# Tuning an antibody against a Paenibacillus helix-turn-helix protein

The target was a helix-turn-helix domain-containing protein from Paenibacillus, possibly a single domain of a longer chain. The binder was an antibody Fv with a heavy chain (HC) and a light chain (LC).

Target sequence: MDIDNMDVKEYRKLVGIRIEELRMKYGLQKNEVAAKLGVVPGNIYNYEVGKASPPPQILVQMAELFHTTVDYLTLKTDDPSPRGETDDIDVEQLVNKVWKYKGVELTEEEKMKVYNLLKNGLDLIK

Starting antibody: VH: QVQLVQSGAEVKKPGASVKVSCRASGYAFRLFSWSWVRQAPGQGLEWMGWILPRLGTTDYSQKLQGRVTMTTDTSTNTVYMELRTLQSDDTAVYYCARGPALVDDPLTNLGLSVWGQGTTVTVSS VL: DVVMTQSPLSLPVTLGQPASISCRSSQSLVDDEGDSLLNWFQQGPGQSPRRLIYKASNRSSGVPDRFSGSGSGTDFTLKISRVEAEDVGVYYCMQSIQSRVTFGGGTKVEIK

Modelled complex:
Amino acid sequence: MDIDNMDVKEYRKLVGIRIEELRMKYGLQKNEVAAKLGVVPGNIYNYEVGKASPPPQILVQMAELFHTTVDYLTLKTDDPSPRGETDDIDVEQLVNKVWKYKGVELTEEEKMKVYNLLKNGLDLIK
Amino acid sequence: QVQLVQSGAEVKKPGASVKVSCRASGYAFRLFSWSWVRQAPGQGLEWMGWILPRLGTTDYSQKLQGRVTMTTDTSTNTVYMELRTLQSDDTAVYYCARGPALVDDPLTNLGLSVWGQGTTVTVSS
Amino acid sequence: DVVMTQSPLSLPVTLGQPASISCRSSQSLVDDEGDSLLNWFQQGPGQSPRRLIYKASNRSSGVPDRFSGSGSGTDFTLKISRVEAEDVGVYYCMQSIQSRVTFGGGTKVEIK
Repeated sequence: MDIDNMDVKEYRKLVGIRIEELRMKYGLQKNEVAAKLGVVPGNIYNYEVGKASPPPQILVQMAELFHTTVDYLTLKTDDPSPRGETDDIDVEQLVNKVWKYKGVELTEEEKMKVYNLLKNGLDLIK
Repeated sequence: QVQLVQSGAEVKKPGASVKVSCRASGYAFRLFSWSWVRQAPGQGLEWMGWILPRLGTTDYSQKLQGRVTMTTDTSTNTVYMELRTLQSDDTAVYYCARGPALVDDPLTNLGLSVWGQGTTVTVSS
Repeated sequence: DVVMTQSPLSLPVTLGQPASISCRSSQSLVDDEGDSLLNWFQQGPGQSPRRLIYKASNRSSGVPDRFSGSGSGTDFTLKISRVEAEDVGVYYCMQSIQSRVTFGGGTKVEIK
């Protein structure tokens, strides 16, 4: 963020743009967002036009509501995706995790047997 | 700190087109407007137009309307300016500059806050 | 379009002496919040422009305090309290009250 060339008023307006775009993405009216956050609709308006900054607890609630991060809302990233959420699975990294089946942890031996079957299958395809 | 890096110098013949690129570092690329400004040798600064990626809107100077097209690629934080039907008086240094997010009525902004290094375009027969 | 008129066109100065550049707009640059949307740029020889002043009187980060802007409405002044060798170049004012920004014609500052 290049704050040397941006005053606080412009920063708040940019944050407000992100809030509005997220609200519109989920098809929510200002009063609906306000109800979910426990604030009045006028607060949502003020946040979106940059007249006020959401306090930290409201930012956390917005991130949860819009399935995003406080970093995205505050212009610290351009990636709106929640931390750690991805559709991609890196098969090689799976071996480093604890595996469970029907609520029971697999032993390292059981995990490696299943991993080797998966790896052998993937190798045949590629 | 935001930096704007432009493509290299171009030499063109009259009637050709040129497309200059400008890649921005930092975040929030799509939320700012981006202007192009040119400067003929020994002359002052001439605003050419702006593009706002967030809304997909542009506005071009009257002089260049119909000959200039500005586009962006938000995946690479890059803005492009294409100038068609080049003539010798289009010889200039072409700069990109970051503009404000609020280009609507009335515009309040901090001007052209960050500038690229410039791209020299020479049009000669 | 808003017409921006600068004077002088050329300003030879002695090192260590003050310099003053005038800019006049054809219409008011005051926005709804009372700010005058007038910008000053410096372009050193062979350099790209850099913003010195925004909203008539606010210095951009990294701009020495010997640079100051003043004025409101239609008449604006850029002052350099003590000219240094690095200050040579062309200075431009620019209105941003409209999205179609316009520049003054420039003032060339040189050391005599």

The site was a helix near the target's N-terminus, together with neighboring loops. In the starting model, HC Leu31 and Phe32 rested on target Leu14, while HC Tyr27 lay along the target's Lys76–Asp78 loop. Salt bridges joined HC Arg30 to target Glu21, LC Glu33 and Asp35 to target Lys9, and LC Lys55 to target Asp7. Numbering runs sequentially along each chain and follows no antibody scheme.

Every structure and change in binding was predicted by computation, and none was confirmed by measurement. Each mutant was compared with the parent sequence, meaning the best design up to that point.

## 1. HC Arg98→Phe / LC Ser61→Asp

With HC Arg98→Phe / LC Ser61→Asp, predicted binding worsened sharply. HC Arg98 had only grazed target Asn5, and LC Ser61 had no lasting contact. The mutant could not be placed reliably on the target, a loss these sparse contacts did not explain. The parent sequence was kept.

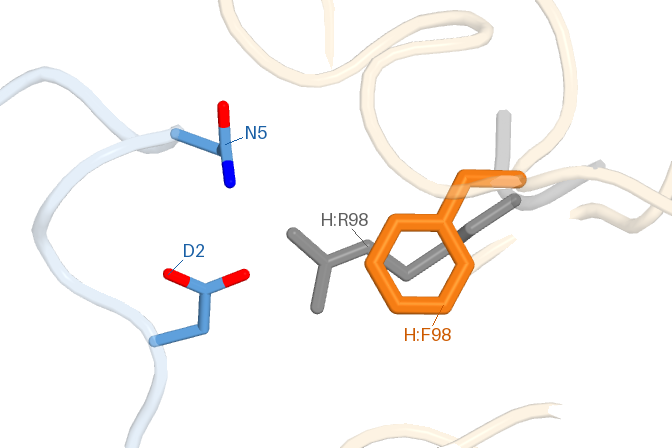
HC Arg98→Phe overlaid on the parent's pose, with the old side chain in gray, the new one in orange, and target Asp2 and Asn5 in blue. The close-ups each come from a single predicted structure, whose polar contacts are dashed; the text counts only contacts that most of the models share.

## 2. HC Gly26→Tyr / HC Ser113→Asp

In the HC Gly26→Tyr / HC Ser113→Asp mutant, modelled binding was far weaker than in the parent sequence. The original residues had brushed target Asp78 and Asn5, respectively, and the mutant had no dependable binding position. Replacing glycine with a large ring may have strained the first HC loop, but that mutation was not tested alone. Both were dropped.

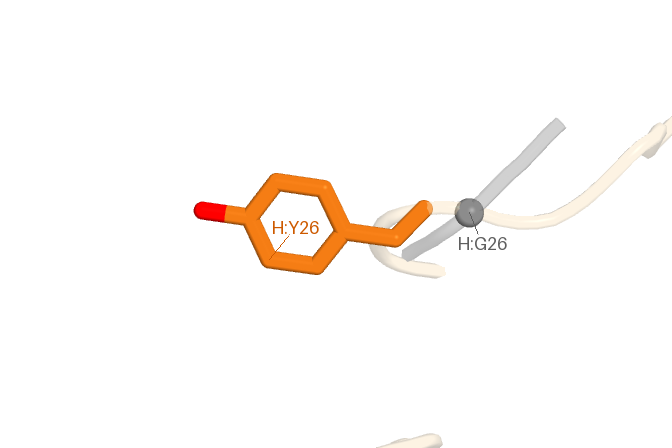
HC Gly26→Tyr overlaid on the parent's pose, with no target residue near enough to draw.

## 3. HC Arg30→Lys / HC Arg54→His

Here HC Arg30→Lys / HC Arg54→His was examined, and predicted binding was greatly diminished. HC Arg30 had paired with target Glu21, and HC Arg54 had leaned on target Ile17. The mutant's placement was uncertain. Lysine keeps the charge, so arginine's reach or shape may have mattered at either position. Both arginines stayed.

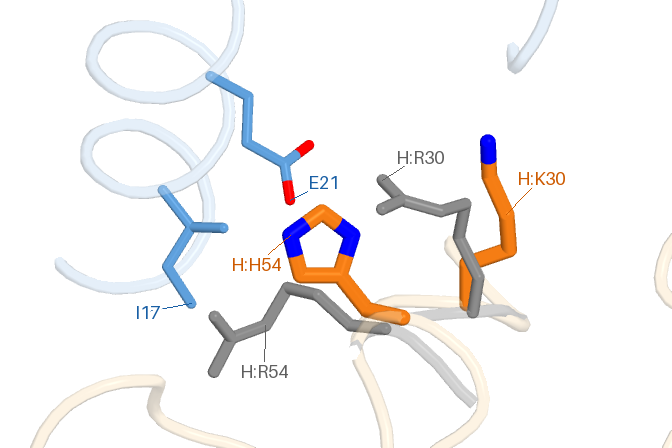
HC Arg30→Lys / HC Arg54→His overlaid on the parent's pose, with target Ile17 and Glu21.

## 4. HC Tyr27→Leu / LC Glu33→Asp

With HC Tyr27→Leu / LC Glu33→Asp present, the antibody's hold was predicted to tighten. HC Leu27 kept the tyrosine's contacts with target Lys76, Thr77 and Asp78 and also reached target Met1, a natural partner for an aliphatic side chain. The shorter LC Asp33 preserved the salt bridge to target Lys9, while HC Leu110 lost contact with target Met6. Either mutation could have supplied the gain, and both entered the parent sequence.

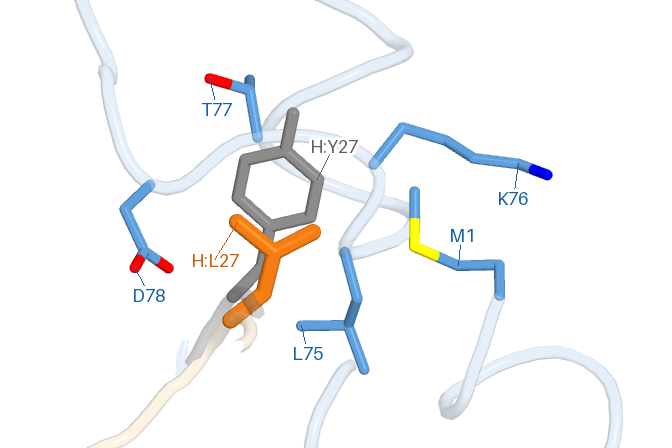
HC Tyr27→Leu with target Met1 and Leu75 through Asp78.

## 5. HC Leu27→Tyr / HC Thr108→Ser

With HC Leu27→Tyr / HC Thr108→Ser, computed binding worsened. Restoring tyrosine gave up the contact with target Met1. HC Thr108 had rested against target Lys13, whereas serine, lacking its methyl group, merely skimmed target Glu10. Reduced packing at either position was a plausible cause, and neither mutation was kept.

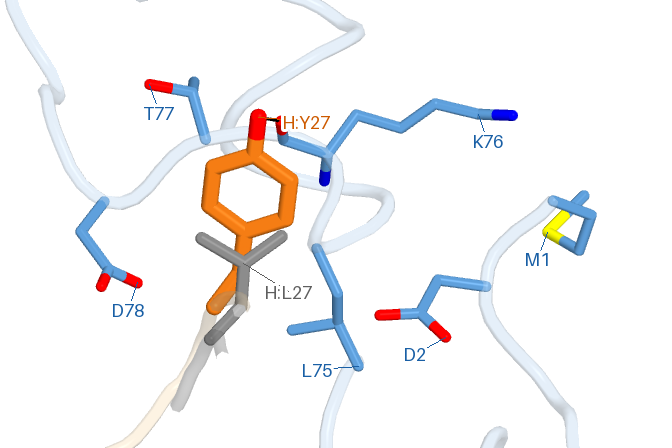
HC Leu27→Tyr with target Met1, Asp2 and Leu75 through Asp78.

## 6. HC Arg30→Phe / LC Asp33→Gly

In the HC Arg30→Phe / LC Asp33→Gly mutant, predicted binding was far weaker than in the parent sequence. No reliable complex emerged. The mutations removed charged partners of target Glu21 and Lys9, which probably cost an anchor toward each end of the helix. The mutant was discarded.

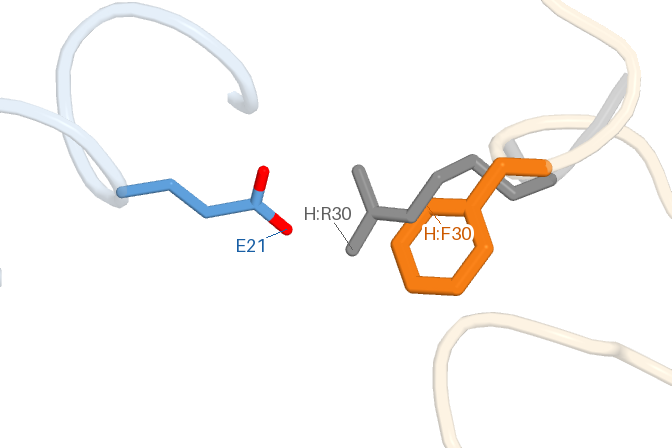
HC Arg30→Phe with target Glu21.

## 7. HC Pro100→Val / HC Ala101→Leu

Next came HC Pro100→Val / HC Ala101→Leu, which enhanced modelled binding. HC Val100 settled against target Glu10, which proline had scarcely reached. HC Leu101, though larger than alanine, lost that residue's contacts with target Glu10 and Leu14.

The antibody also shifted: HC Leu31 gained contact with target Arg18, and LC Lys55 no longer sat near the like charge of target Lys9. The benefit may have come from this overall reseating. Both mutations were carried forward.

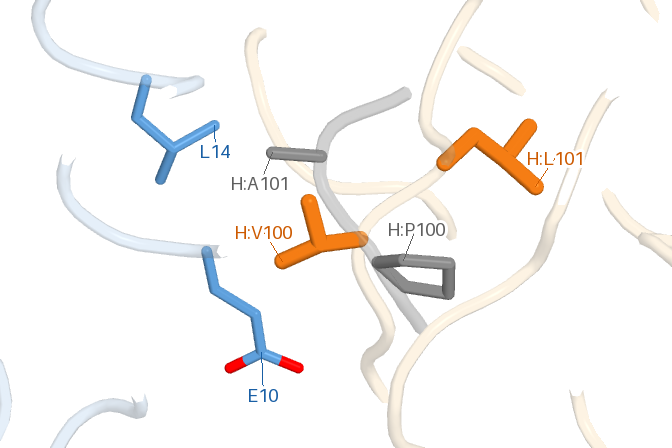
HC Pro100→Val / HC Ala101→Leu with target Glu10 and Leu14, the earlier antibody overlaid on the new pose.

## 8. HC Arg98→Asn / LC Asp35→Tyr

With HC Arg98→Asn / LC Asp35→Tyr in place, the hold was predicted to loosen severely. By now HC Arg98 formed a salt bridge with target Asp2, and LC Asp35 still paired with target Lys9. Neutral replacements could sustain neither bridge, which may explain why no trustworthy arrangement was found. The parent sequence stood.

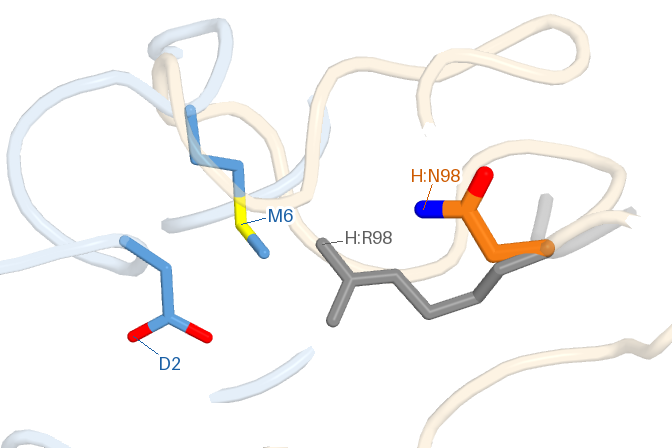
HC Arg98→Asn overlaid on the parent's pose, with target Asp2 and Met6.

## 9. HC Arg30→Ser / HC Leu31→Phe

With HC Arg30→Ser / HC Leu31→Phe, predicted binding worsened greatly. Serine could not replace the salt bridge to target Glu21, and phenylalanine may have been too bulky where leucine had fitted against target Leu14 and Arg18. The modelled complex was too uncertain to show new contacts, and both mutations were rejected.

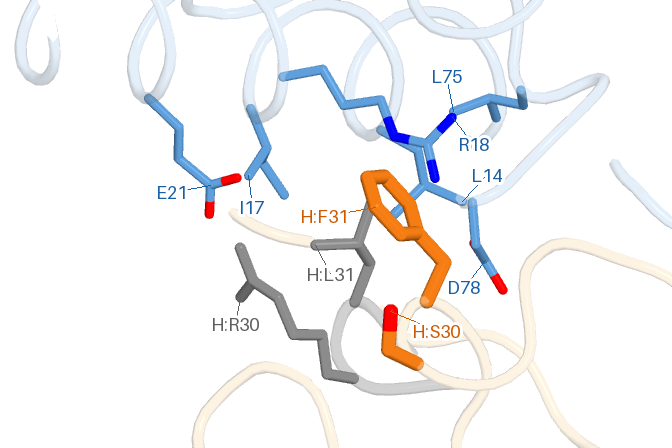
HC Arg30→Ser / HC Leu31→Phe with target residues including Leu14, Arg18 and Glu21.

## 10. HC Asp104→Asn / HC Asp105→Gly / HC Gly111→Asn

In the HC Asp104→Asn / HC Asp105→Gly / HC Gly111→Asn mutant, computed binding was stronger than in the parent sequence. HC Asn111 hydrogen-bonded to target Glu10, which glycine had only grazed, and HC Leu102 gained packing against the same glutamate. HC Asp104 had brushed target Lys13, but neither HC Asn104 nor Gly105 held a contact. Removing their negative charges might also have eased the approach to target Glu10. All three were adopted.

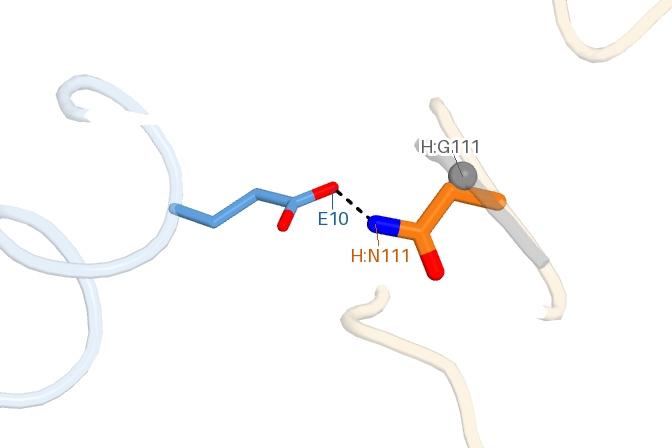
HC Gly111→Asn with target Glu10.

## 11. HC Val103→Glu / HC Thr108→Arg

When HC Val103→Glu / HC Thr108→Arg was examined, predicted binding was enhanced. Neither position had a stable contact beforehand, and HC Arg108 made none. HC Glu103 lay against target Lys13, a suitable match of charges, although no salt bridge appeared.

Elsewhere, HC Asn104 reached target Val49 and HC Asn111 added a backbone hydrogen bond to target Glu10. These gains apparently outweighed HC Leu102 leaving that glutamate and HC Arg54 nearing the positive target Lys13. This mutant became the parent sequence.

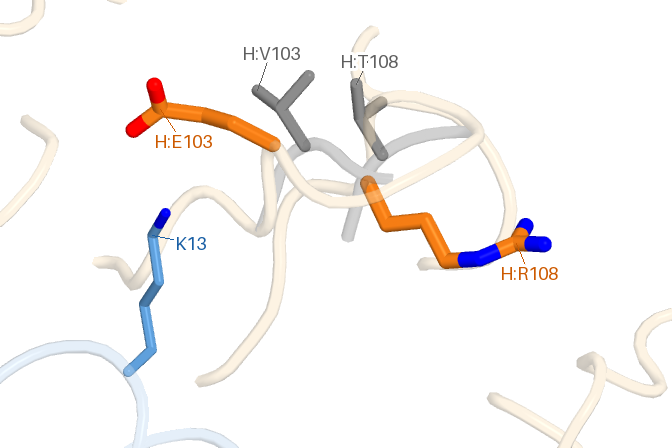
HC Val103→Glu / HC Thr108→Arg with target Lys13.

## 12. HC Arg30→His / LC Lys55→Arg

Given HC Arg30→His / LC Lys55→Arg, the hold was expected to loosen. Histidine reduced the salt bridge with target Glu21 to a hydrogen bond. LC Arg55 kept the bridge to target Asp7 and also touched target Lys9. Although HC Val100 and LC Leu37 gained packing, backbone-mediated hydrogen bonds to target Glu10 and Asn5 disappeared. The extra packing seemingly could not offset the polar losses, and the pair was dropped.

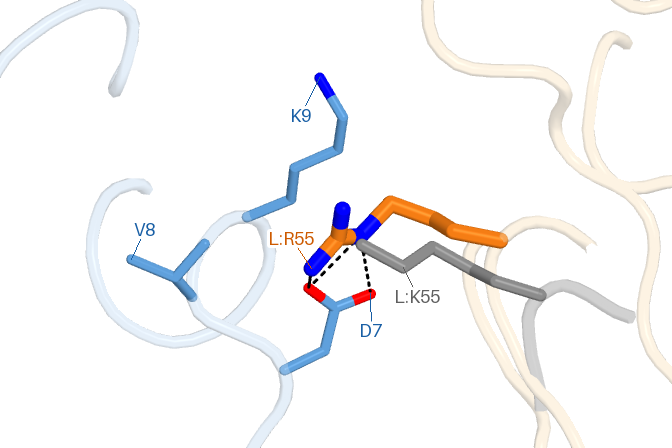
LC Lys55→Arg with target Asp7, Val8 and Lys9.

## 13. HC Arg54→Asn / HC Ser113→Asp / LC Tyr54→Arg

With HC Arg54→Asn / HC Ser113→Asp / LC Tyr54→Arg, modelled binding worsened sharply. HC Asn54 still met target Ile17, while HC Asp113 lost serine's faint contact with target Asn5. LC Arg54, in the framework, added a salt bridge to target Asp7, where tyrosine had only packed.

However, LC Lys55 again approached target Lys9, and the contact with target Val49 vanished along with hydrogen bonds to target Glu10 and Asn5. These indirect costs may have outweighed the new bridge. Nothing was carried forward.

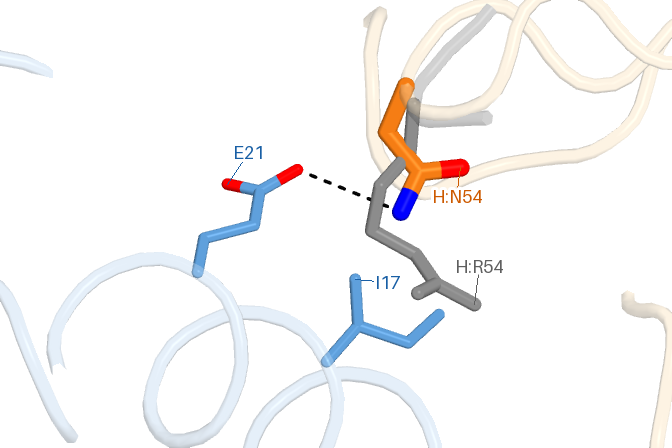
HC Arg54→Asn with target Ile17 and Glu21, the earlier antibody overlaid on the new pose.

## 14. HC Leu31→Pro / HC Leu102→Arg / HC Glu103→Arg

In the HC Leu31→Pro / HC Leu102→Arg / HC Glu103→Arg mutant, predicted binding was weaker than in the parent sequence. Proline only skimmed target Leu14 and Arg18, where leucine had packed. HC Arg102 bridged to target Glu10 but brought positive charge beside target Lys13, and HC position 103 lost contact with that lysine.

The antibody shifted, with HC Ala28 trading its hydrogen bond to target Asp78 for one to target Leu75, and HC Leu27 leaving target Thr77 and Asp78. Lost packing and repulsion were both plausible causes. The parent sequence remained.

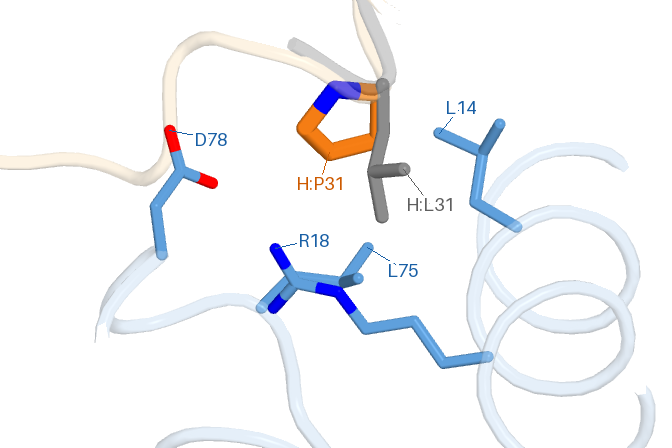
HC Leu31→Pro with target Leu14, Arg18, Leu75 and Asp78, the earlier antibody overlaid on the new pose.

## 15. HC Leu27→His / HC Phe32→Leu / LC Tyr54→Arg

Here HC Leu27→His / HC Phe32→Leu / LC Tyr54→Arg was tried, and computed binding was diminished. Histidine hydrogen-bonded to the backbone of target Lys76 but lost target Met1. HC Leu32 kept target Leu14 but fell short of target Met6, and HC Leu31 parted from target Arg18. LC Arg54 again bridged to target Asp7. The new polar bonds may have been poor compensation for hydrophobic packing, and the mutant was set aside.

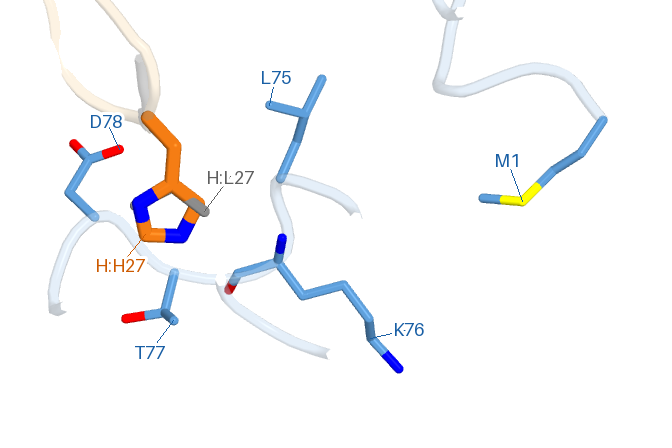
HC Leu27→His with target Met1 and Leu75 through Asp78.

## 16. HC Pro106→Gly / HC Asn109→Ser

With HC Pro106→Gly / HC Asn109→Ser present, the hold was predicted to tighten. Neither position steadily touched the target before or after. Yet HC Val100 gained target Lys13 and Leu14, HC Leu102 regained target Glu10, and HC Arg54 no longer lay near target Lys13. HC Asn104 and Leu110 lost target Val49 and Glu10, respectively. A more flexible third HC loop may have settled better against the helix. Both mutations were kept.

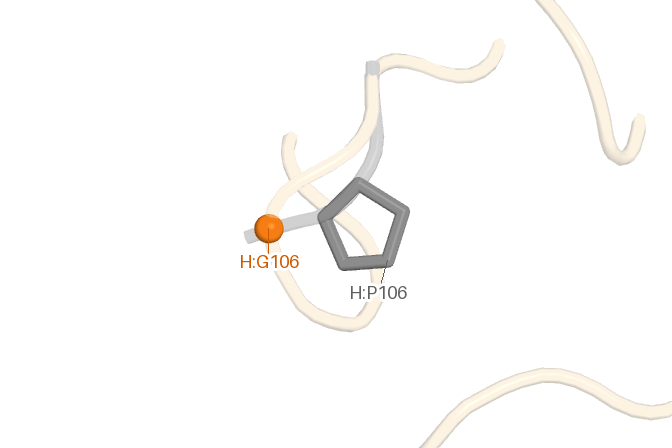
HC Pro106→Gly, the earlier antibody overlaid on the new pose, with no target residue near enough to draw.

## 17. HC Val100→Trp / HC Leu102→Tyr

With HC Val100→Trp / HC Leu102→Tyr, predicted binding worsened greatly. Tryptophan retained valine's contacts and added a hydrogen bond to target Glu10, but tyrosine kept only target Lys13, losing target Lys9 and Glu10. LC Asp31 also lost its salt bridge to target Lys9, and LC Tyr54 parted from target Asp7. The large rings may have disturbed the light chain's seating. Neither was adopted.

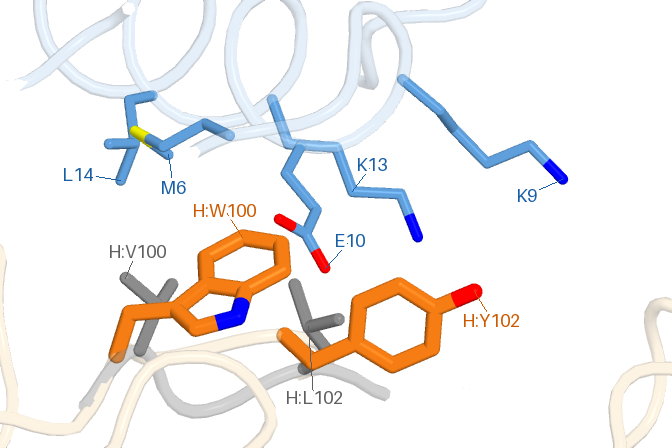
HC Val100→Trp / HC Leu102→Tyr with target Met6, Lys9, Glu10, Lys13 and Leu14.

## The resulting antibody

Mutant 16 was the best design, with far better predicted binding than the starting antibody. It combined the mutations from mutants 4, 7, 10, 11 and 16.

Final sequence: VH: QVQLVQSGAEVKKPGASVKVSCRASGLAFRLFSWSWVRQAPGQGLEWMGWILPRLGTTDYSQKLQGRVTMTTDTSTNTVYMELRTLQSDDTAVYYCARGVLLENGGLRSLNLSVWGQGTTVTVSS VL: DVVMTQSPLSLPVTLGQPASISCRSSQSLVDDDGDSLLNWFQQGPGQSPRRLIYKASNRSSGVPDRFSGSGSGTDFTLKISRVEAEDVGVYYCMQSIQSRVTFGGGTKVEIK

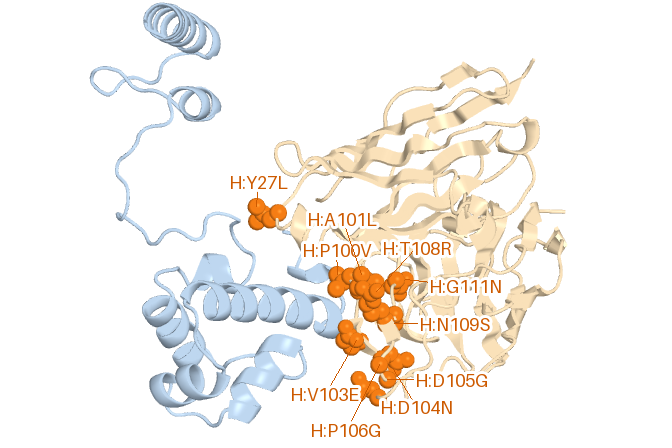
The final complex, with the target in pale blue, the antibody in pale orange, and side chains that differ from the start as orange spheres.

## What this target wants

Because mutations always came in groups, preferences at single positions remain inferences. The predictions favored a hydrophobic center: HC Leu27 against target Met1 and Lys76–Asp78, HC Leu31 and Phe32 around target Leu14, and moderately sized HC Val100 and Leu102 along target Glu10 and Lys13. Glycines at HC 105 and 106, away from direct contact, also accompanied predicted gains.

Around that center, the models favored complementary charges. HC Arg30, HC Arg98 and LC Lys55 faced target Glu21, Asp2 and Asp7, respectively, while LC Asp31 and Asp33 met target Lys9.

The predictions argued against replacing HC Arg30, Arg54 or Arg98, removing acids from the first LC loop, or placing large rings at both HC 100 and 102. They favored preserving the existing packing and charge pairs over adding a salt bridge or hydrogen bond at their expense.